Mutating a minibinder against an N-acetyltransferase

The target, an N-acetyltransferase from Micrococcales (possibly a single domain): MEITVVHDPDLELFEARSSAGDRVGDVTYRRDGDVWDLVGTHVPPELGGRGIASAMLRDVLAQIRAVDGKVRPTCPFVVAYLDRHPDEATRV

The starting design, a 90-residue minibinder: GSYPWPGPIAEYSAIDKKTGKKAEIKVYAKLENGKVTKLMLVIMFEEGDDPPPPDAIEISNVTPDEVEEKIEEALNIIKERLPDLEIKKQ

Predicted complex (target, then binder):
Amino acid sequence: MEITVVHDPDLELFEARSSAGDRVGDVTYRRDGDVWDLVGTHVPPELGGRGIASAMLRDVLAQIRAVDGKVRPTCPFVVAYLDRHPDEATRV
Amino acid sequence: GSYPWPGPIAEYSAIDKKTGKKAEIKVYAKLENGKVTKLMLVIMFEEGDDPPPPDAIEISNVTPDEVEEKIEEALNIIKERLPDLEIKKQ
């Protein structure tokens, strides 16, 4: 599934949409300076099993790297993902 | 105050009957004021040749009395999406 991930700094989230324009999930955060505390990963159960959470998070981490951000993985999915992919973020 | 997801509160092992690939499903509860409000199921396939990507499913508006019911509902949805996956509680 192709997705587009758009940062919404006012809502402190990254929103994912399908190519058809449907919202498929988001990643929520809190900022502390250059640290991005990733607190939630939201994919509806009916969309589970499609790899959306990984595709979202990979894009989110790339956007955070692009601004030299660091990641605190509060969300359990982010912990599990970064344990397998430690090079995708500067983890704090 | 930085860890709102105690757990895992439940763990399941799984195997895809068609490919033989193994997975774990771990369930985490989000606590607000000491009470469950959300669940997150984290699905991780074992490493190896071309594993499916990891996934996460969030269930909102969960009350403490609904926890087991909501886990079963989520597992049934996973089974519908991945019909070859046999899931077993650990």

The target's site includes a strand (Val39, Thr41, His42), a glycine-rich loop (Gly48 to Gly51) leading into a helix with Ala53 and Ser54, and another helix bearing Pro76, Phe77, Ala80, Tyr81 and Arg84. All structures and outcomes here come from a prediction model and may not reflect real binding.

Each trial mutates the current lead, initially the starting design, and is compared with it. Mutations carry forward only when a variant becomes the lead.

1. This trial changes alanine 56 to phenylalanine and glutamate 66 to glutamine. The binder's Ala56, on a strand, touches the target's Phe77, while its helical Glu66 has no steady contact. Might the variant be expected to bind more poorly? Result: Yes, far poorer binding is expected. The new ring also reaches the target's Thr41, His42 and Ala53, but the binder's Trp5 loses its hydrogen bond to the target's Val39 backbone. Neither mutation can be singled out.

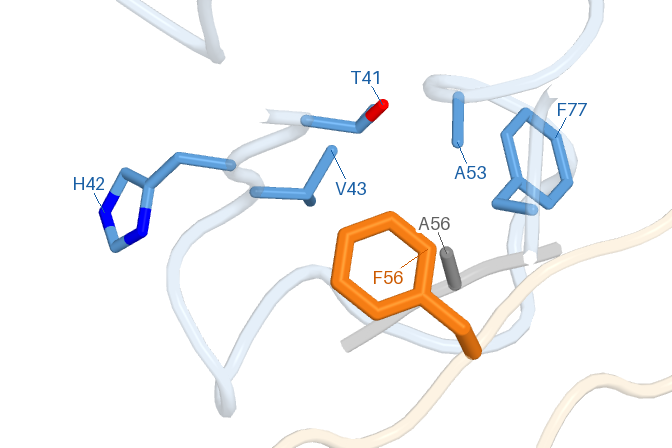
Alanine 56 to phenylalanine, with the old side chain gray, the new one orange and the target's Thr41, His42, Val43, Ala53 and Phe77 blue. The close-ups each come from a single predicted structure, whose polar contacts are dashed; some don't hold up in repeat predictions, and the text doesn't count them.

2. The binder's Pro8, in a loop, makes no lasting target contact. Does proline 8 to lysine give a better or worse predicted binder? Result: Neither; it stays comparable. Lysine finds no partner either, which probably explains the tolerance.

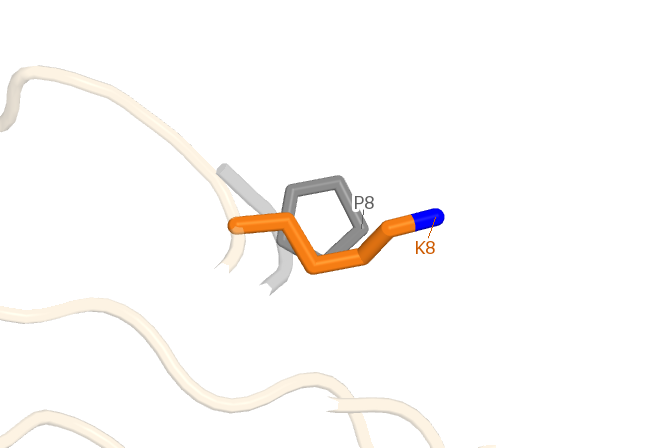
Proline 8 to lysine, with no target residue near enough to draw.

3. Alanine 56 to phenylalanine, beside the target's Phe77, is paired with aspartate 84 to asparagine, at a binder loop position without steady contact. Is the variant predicted to bind more or less avidly? Result: Much less avidly, it seems. The ring meets the target's Thr41, Ala53 and Phe77, and the binder's Trp5 again loses its hydrogen bond. The contacts do not reveal which mutation is responsible.

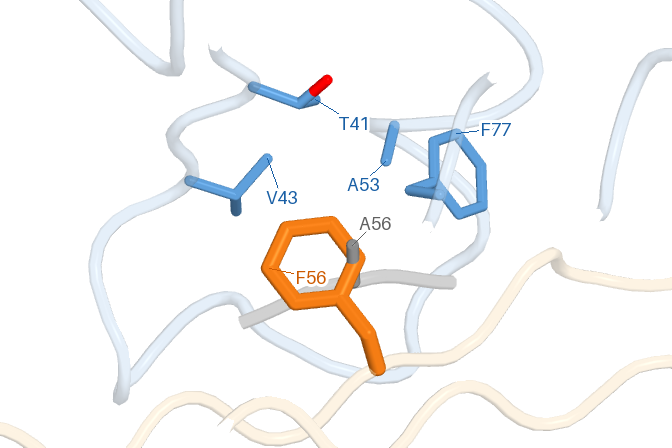
Alanine 56 to phenylalanine among the target's Thr41, Val43, Ala53 and Phe77.

4. The binder's loop residue Pro54 rests on the target's Phe77 and hydrogen-bonds through its backbone to the target's Ser54. Does proline 54 to leucine make the modelled binder stickier? Result: No, far less sticky in the model. Leucine keeps those contacts and adds the target's Tyr81 and Arg84, but the binder's Met44 and Glu47 lose packing on that helix. Proline's rigid ring may hold the loop in shape.

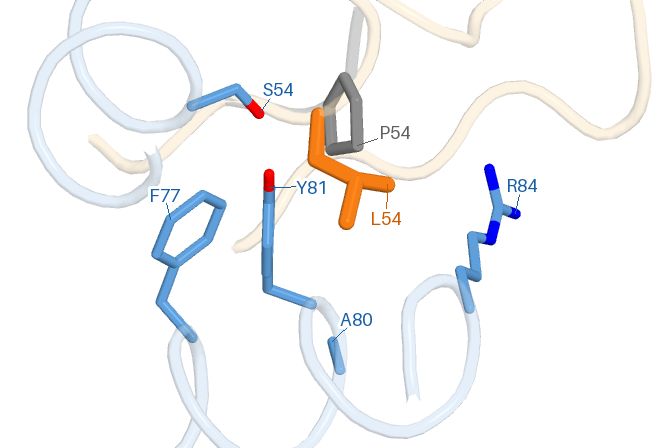
Proline 54 to leucine near the target's Ser54, Phe77, Ala80, Tyr81 and Arg84.

5. The binder's strand residue Glu58 lies against the target's His42, hydrogen-bonds to it, and pairs backbones with the target's Val43. Does glutamate 58 to leucine give a poorer predicted binder than the current lead? Result: Yes, poorer. The packing and backbone pairing survive, but leucine cannot hydrogen-bond to the histidine, the likely cost.

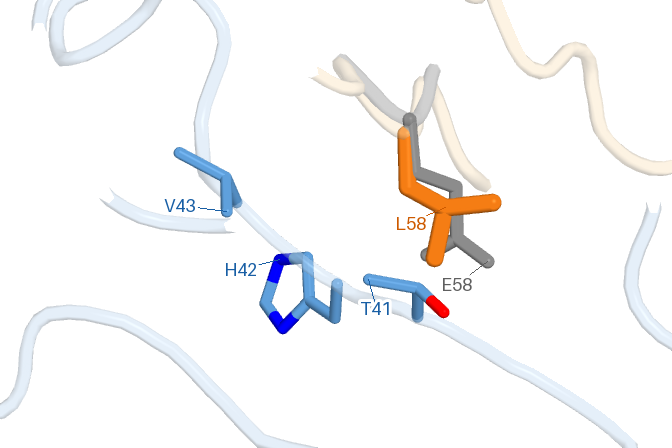
Glutamate 58 to leucine beside the target's Thr41, His42 and Val43.

6. The binder's Asp55, on the same strand, hydrogen-bonds to the backbone of the target's Gly49, Arg50, Gly51 and Ala53. Might aspartate 55 to isoleucine be expected to weaken binding? Result: Yes, much weaker binding is expected. Isoleucine only grazes the target's Gly49 and Phe77. The loop's backbone NH groups probably form a nest for a carboxylate, which a hydrocarbon cannot satisfy.

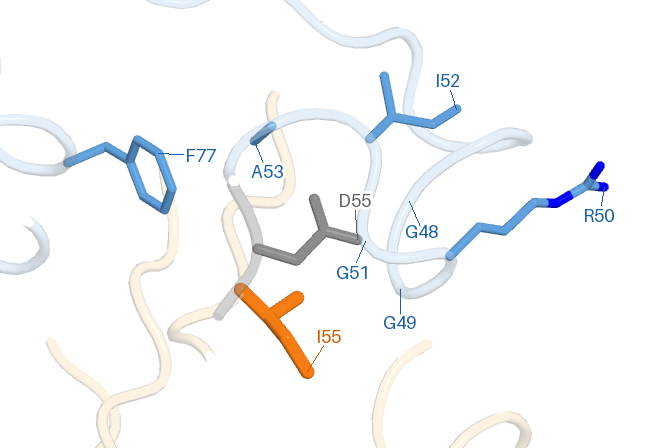
Aspartate 55 to isoleucine by the target's Gly48 to Ala53 and Phe77.

7. The binder's Ala56 contacts only the target's Phe77. Does alanine 56 to tyrosine make a better or worse predicted binder? Result: A far worse one. The model cannot place the variant reliably, so no contacts explain this; perhaps the hydroxyl-bearing ring is hard to accommodate.

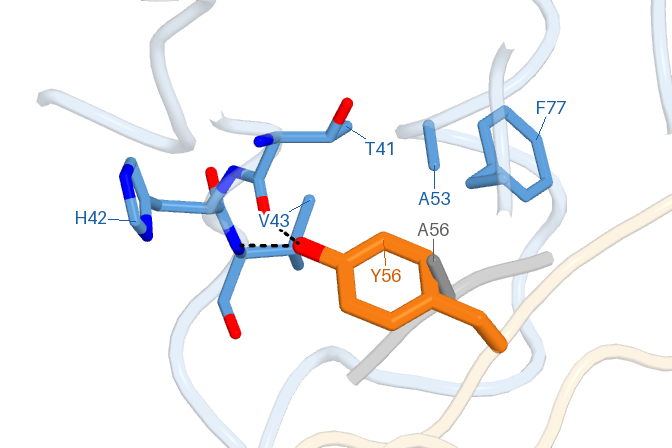
Alanine 56 to tyrosine with the target's Thr41, His42, Val43, Ala53 and Phe77.

8. The binder's Tyr3, in a loop, just brushes the target's Thr74. After tyrosine 3 to phenylalanine, is binding modelled as more or less avid? Result: Apparently neither; predicted binding looks unchanged. The same light touch remains, suggesting the hydroxyl contributes little.

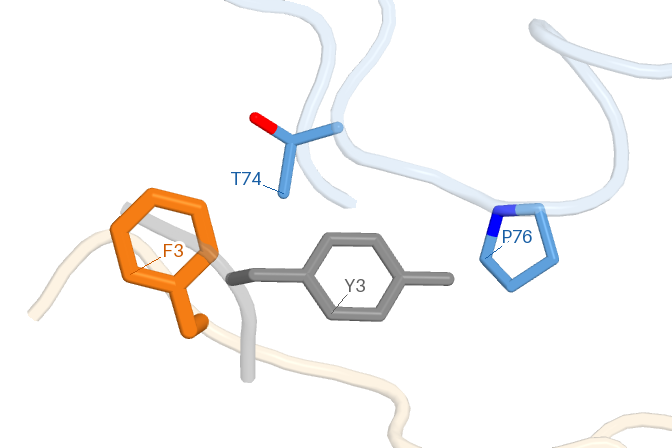
Tyrosine 3 to phenylalanine near the target's Thr74 and Pro76.

9. The binder's loop residue Glu47 leans on the target's Arg84 and forms a salt bridge with it. Should glutamate 47 to tyrosine make the modelled binder stickier? Result: No, it is predicted to be less sticky. Tyrosine still touches the arginine, but the charge pairing is gone, and the binder's Asp55 loses its bond to the target's Ala53. Negative charge appears useful here.

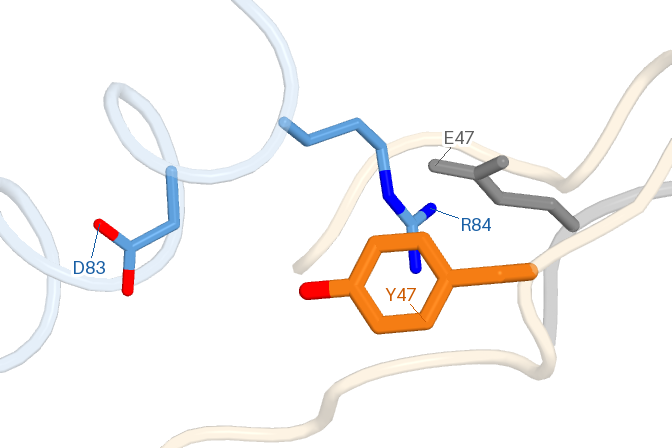
Glutamate 47 to tyrosine beside the target's Asp83 and Arg84.

10. This trial combines glutamate 46 to aspartate with glutamate 58 to leucine. The binder's loop residue Glu46 skims the target's Arg84, and its Glu58 bonds to the target's His42. Is the variant a poorer predicted binder than the current lead? Result: Yes, poorer. Asp46 has no steady contact, and Leu58 forfeits the histidine bond. Trial 5 suggests the leucine alone could account for this.

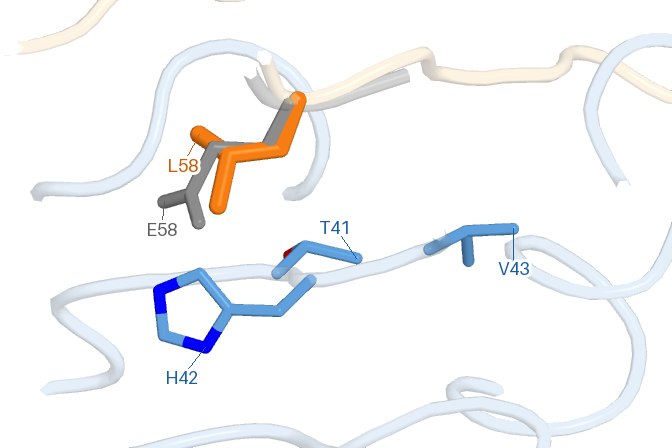
Glutamate 58 to leucine facing the target's Thr41, His42 and Val43.

11. The binder's Ser2, in the opening loop, has slight contact with the target's Thr74. Might serine 2 to valine be expected to impair binding? Result: No; predicted binding is similar. Valine makes no lasting contact, so the original touch probably matters little.

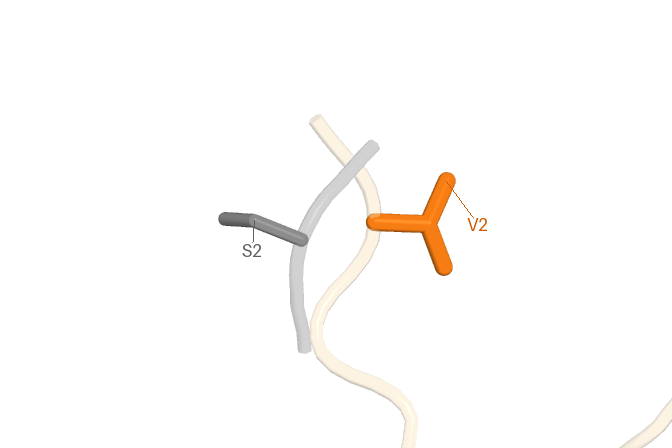
Serine 2 to valine, with the old binder laid onto the new pose and no target residue within drawing range.

12. The binder's Glu58 engages the target's His42 and Val43. Does glutamate 58 to aspartate yield a better or worse predicted binder? Result: A much worse one, with no dependable bound position. Aspartate keeps the charge but is a carbon shorter, so reach may matter, though there are no contacts to confirm this.

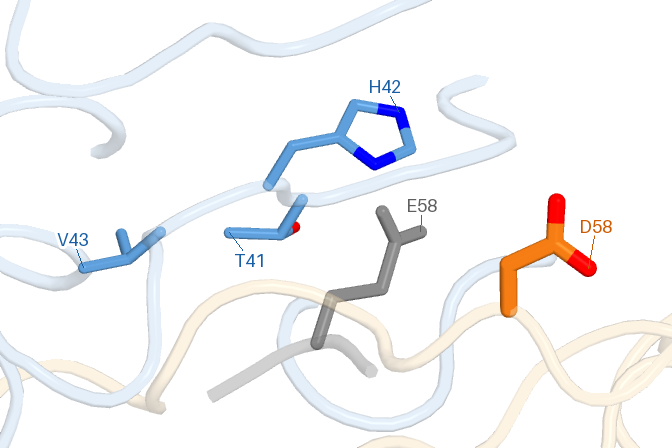
Glutamate 58 to aspartate, laid onto the earlier pose beside the target's Thr41, His42 and Val43.

13. The binder's strand residue Ile57 sits against the target's Pro45 and Gly48. After isoleucine 57 to methionine, is binding predicted to be more or less avid? Result: Neither, it seems. Methionine keeps both contacts, so another nonpolar side chain of similar size apparently serves.

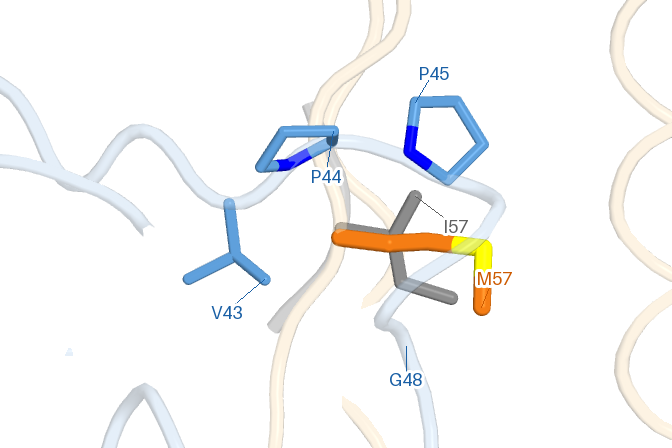
Isoleucine 57 to methionine near the target's Val43, Pro44, Pro45 and Gly48.

14. The binder's Pro54 meets the target's Ser54 and Phe77. Does proline 54 to valine make the modelled binder stickier? Result: No, the prediction is far less sticky. Valine keeps these contacts and reaches the target's Arg84, but the binder's Glu47 loses its salt bridge and its Trp5 loses a hydrogen bond. As with leucine, altered loop geometry is a plausible cause.

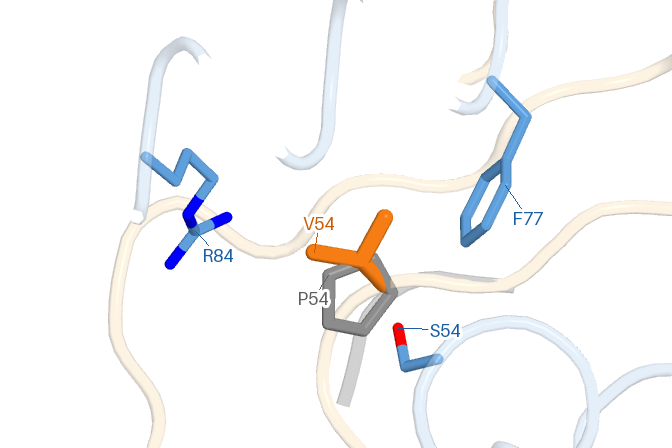
Proline 54 to valine with the target's Ser54, Phe77 and Arg84.

15. This trial makes valine 42 to isoleucine and leucine 82 to phenylalanine. The binder's Val42, on a strand, rests on the target's Pro76 and Phe77; its loop residue Leu82 grazes the target's Gly49. Is the variant a poorer predicted binder than the current lead? Result: No, it is a better one and becomes the lead, with both mutations. Ile42 keeps the same partners, while Phe82 and the binder's Asp55 and Arg81 now press against the target's Gly49. Snugger packing may help, but the credit cannot be divided.

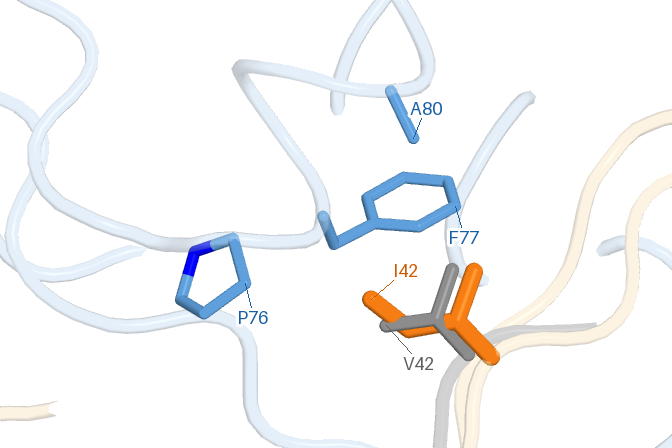
Valine 42 to isoleucine against the target's Pro76, Phe77 and Ala80.

16. Lysine 38 to leucine accompanies isoleucine 57 to arginine. The binder's strand residue Lys38 lightly touches the target's His42, and its Ile57 lies on the target's Pro45 and Gly48. Might poorer binding be expected? Result: Yes, far poorer, and the model finds no reliable placement. Arginine may be ill-suited to that nonpolar contact, but neither mutation is tested alone.

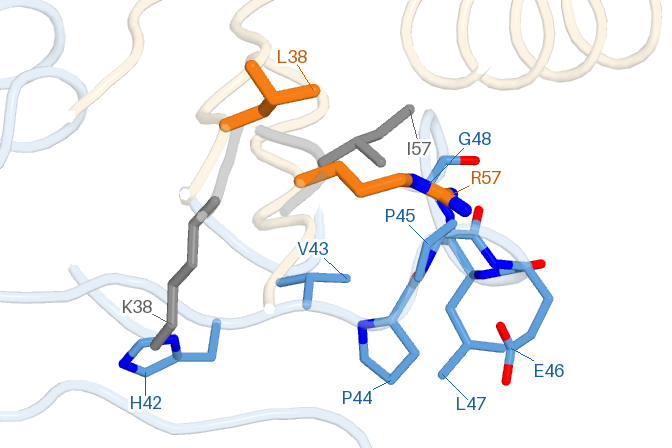
Isoleucine 57 to arginine and lysine 38 to leucine, laid onto the earlier pose near the target's His42 to Gly48.

17. The binder's helical Arg81 touches the target's Gly49 and lies near its like-charged Arg50. Does arginine 81 to aspartate make a better or worse predicted binder? Result: A far worse one, despite removing that repulsion. Asp81 still touches the glycine, but the binder's Asp55 and Ile57 lose packing against the loop. The long arginine may help seat this region, or a carboxylate may repel the binder's own Asp55.

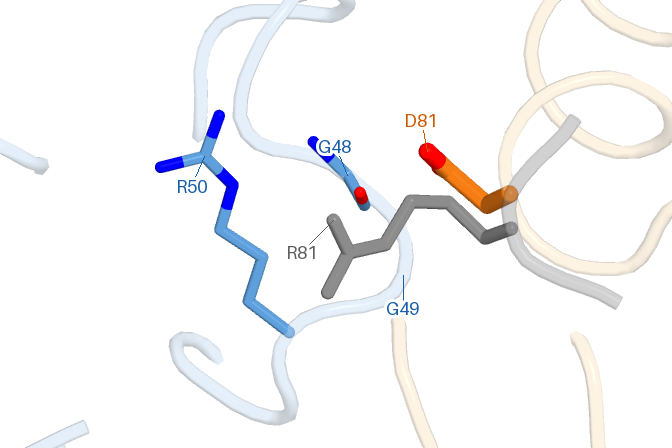
Arginine 81 to aspartate by the target's Gly48, Gly49 and Arg50.

18. In the current lead, Ala56 still touches the target's Phe77. After alanine 56 to phenylalanine alone, is binding predicted to be more or less avid? Result: More avidly bound, it seems, and this variant becomes the lead. The ring contacts the target's Thr41, His42, Val43, Ala53 and Phe77, probably filling space alanine leaves empty, although the binder's Asp55 gives up its bond to Ala53. Trials 1 and 3 carry other mutations and lack Ile42 and Phe82; either difference could explain the contrast.

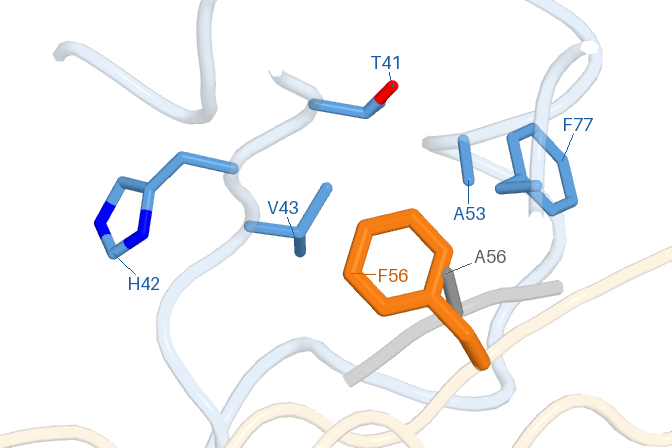
Alanine 56 to phenylalanine amid the target's Thr41, His42, Val43, Ala53 and Phe77.

19. This trial changes phenylalanine 45 to tryptophan and phenylalanine 56 to tyrosine. The binder's strand residue Phe45 hydrogen-bonds through its backbone to the target's Arg84, and its Phe56 sits between the target's strand and Phe77. Is the modelled binder stickier? Result: No, it is predicted to be far less sticky. Trp45 keeps the backbone bond, and Tyr56 gains hydrogen bonds to the target's Thr41, His42 and Val43. These may not repay burying a hydroxyl, consistent with trial 7, but tryptophan could share the blame.

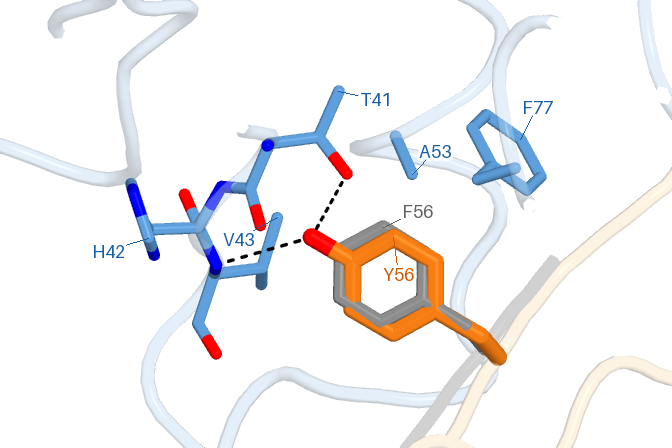
Phenylalanine 56 to tyrosine among the target's Thr41, His42, Val43, Ala53 and Phe77.

The best design comes from trial 18 and carries Ile42, Phe56 and Phe82. It is predicted to bind far better than the start, with a confidently modelled interface.

Its sequence is: GSYPWPGPIAEYSAIDKKTGKKAEIKVYAKLENGKVTKLMLIIMFEEGDDPPPPDFIEISNVTPDEVEEKIEEALNIIKERFPDLEIKKQ

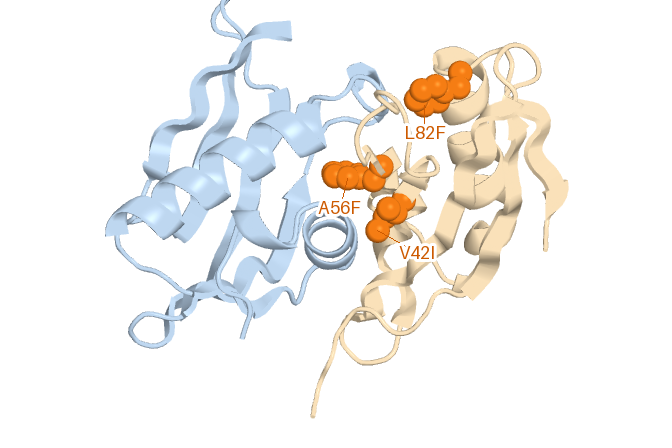
The whole final complex, with the target pale blue, the binder pale orange and the side chains that differ from the start as orange spheres.

The predictions favor a binder that covers the target's Pro76 and Phe77 with nonpolar side chains. Phenylalanine suits binder position 56, at least alongside Ile42 and Phe82, and isoleucine or methionine suits position 57. Around this core they favor the binder's Asp55 for the glycine-rich loop, Glu58 for the target's His42, Glu47 for the target's Arg84, a rigid Pro54, and Arg81 despite the nearby positive charge. Binder positions 2, 3 and 8 tolerate the substitutions tried.

The predictions argue against replacing those carboxylates with uncharged side chains, shortening Glu58, exchanging Pro54 for leucine or valine, reversing the charge at 81, or placing tyrosine at 56. Added contacts alone do not guarantee better predicted binding.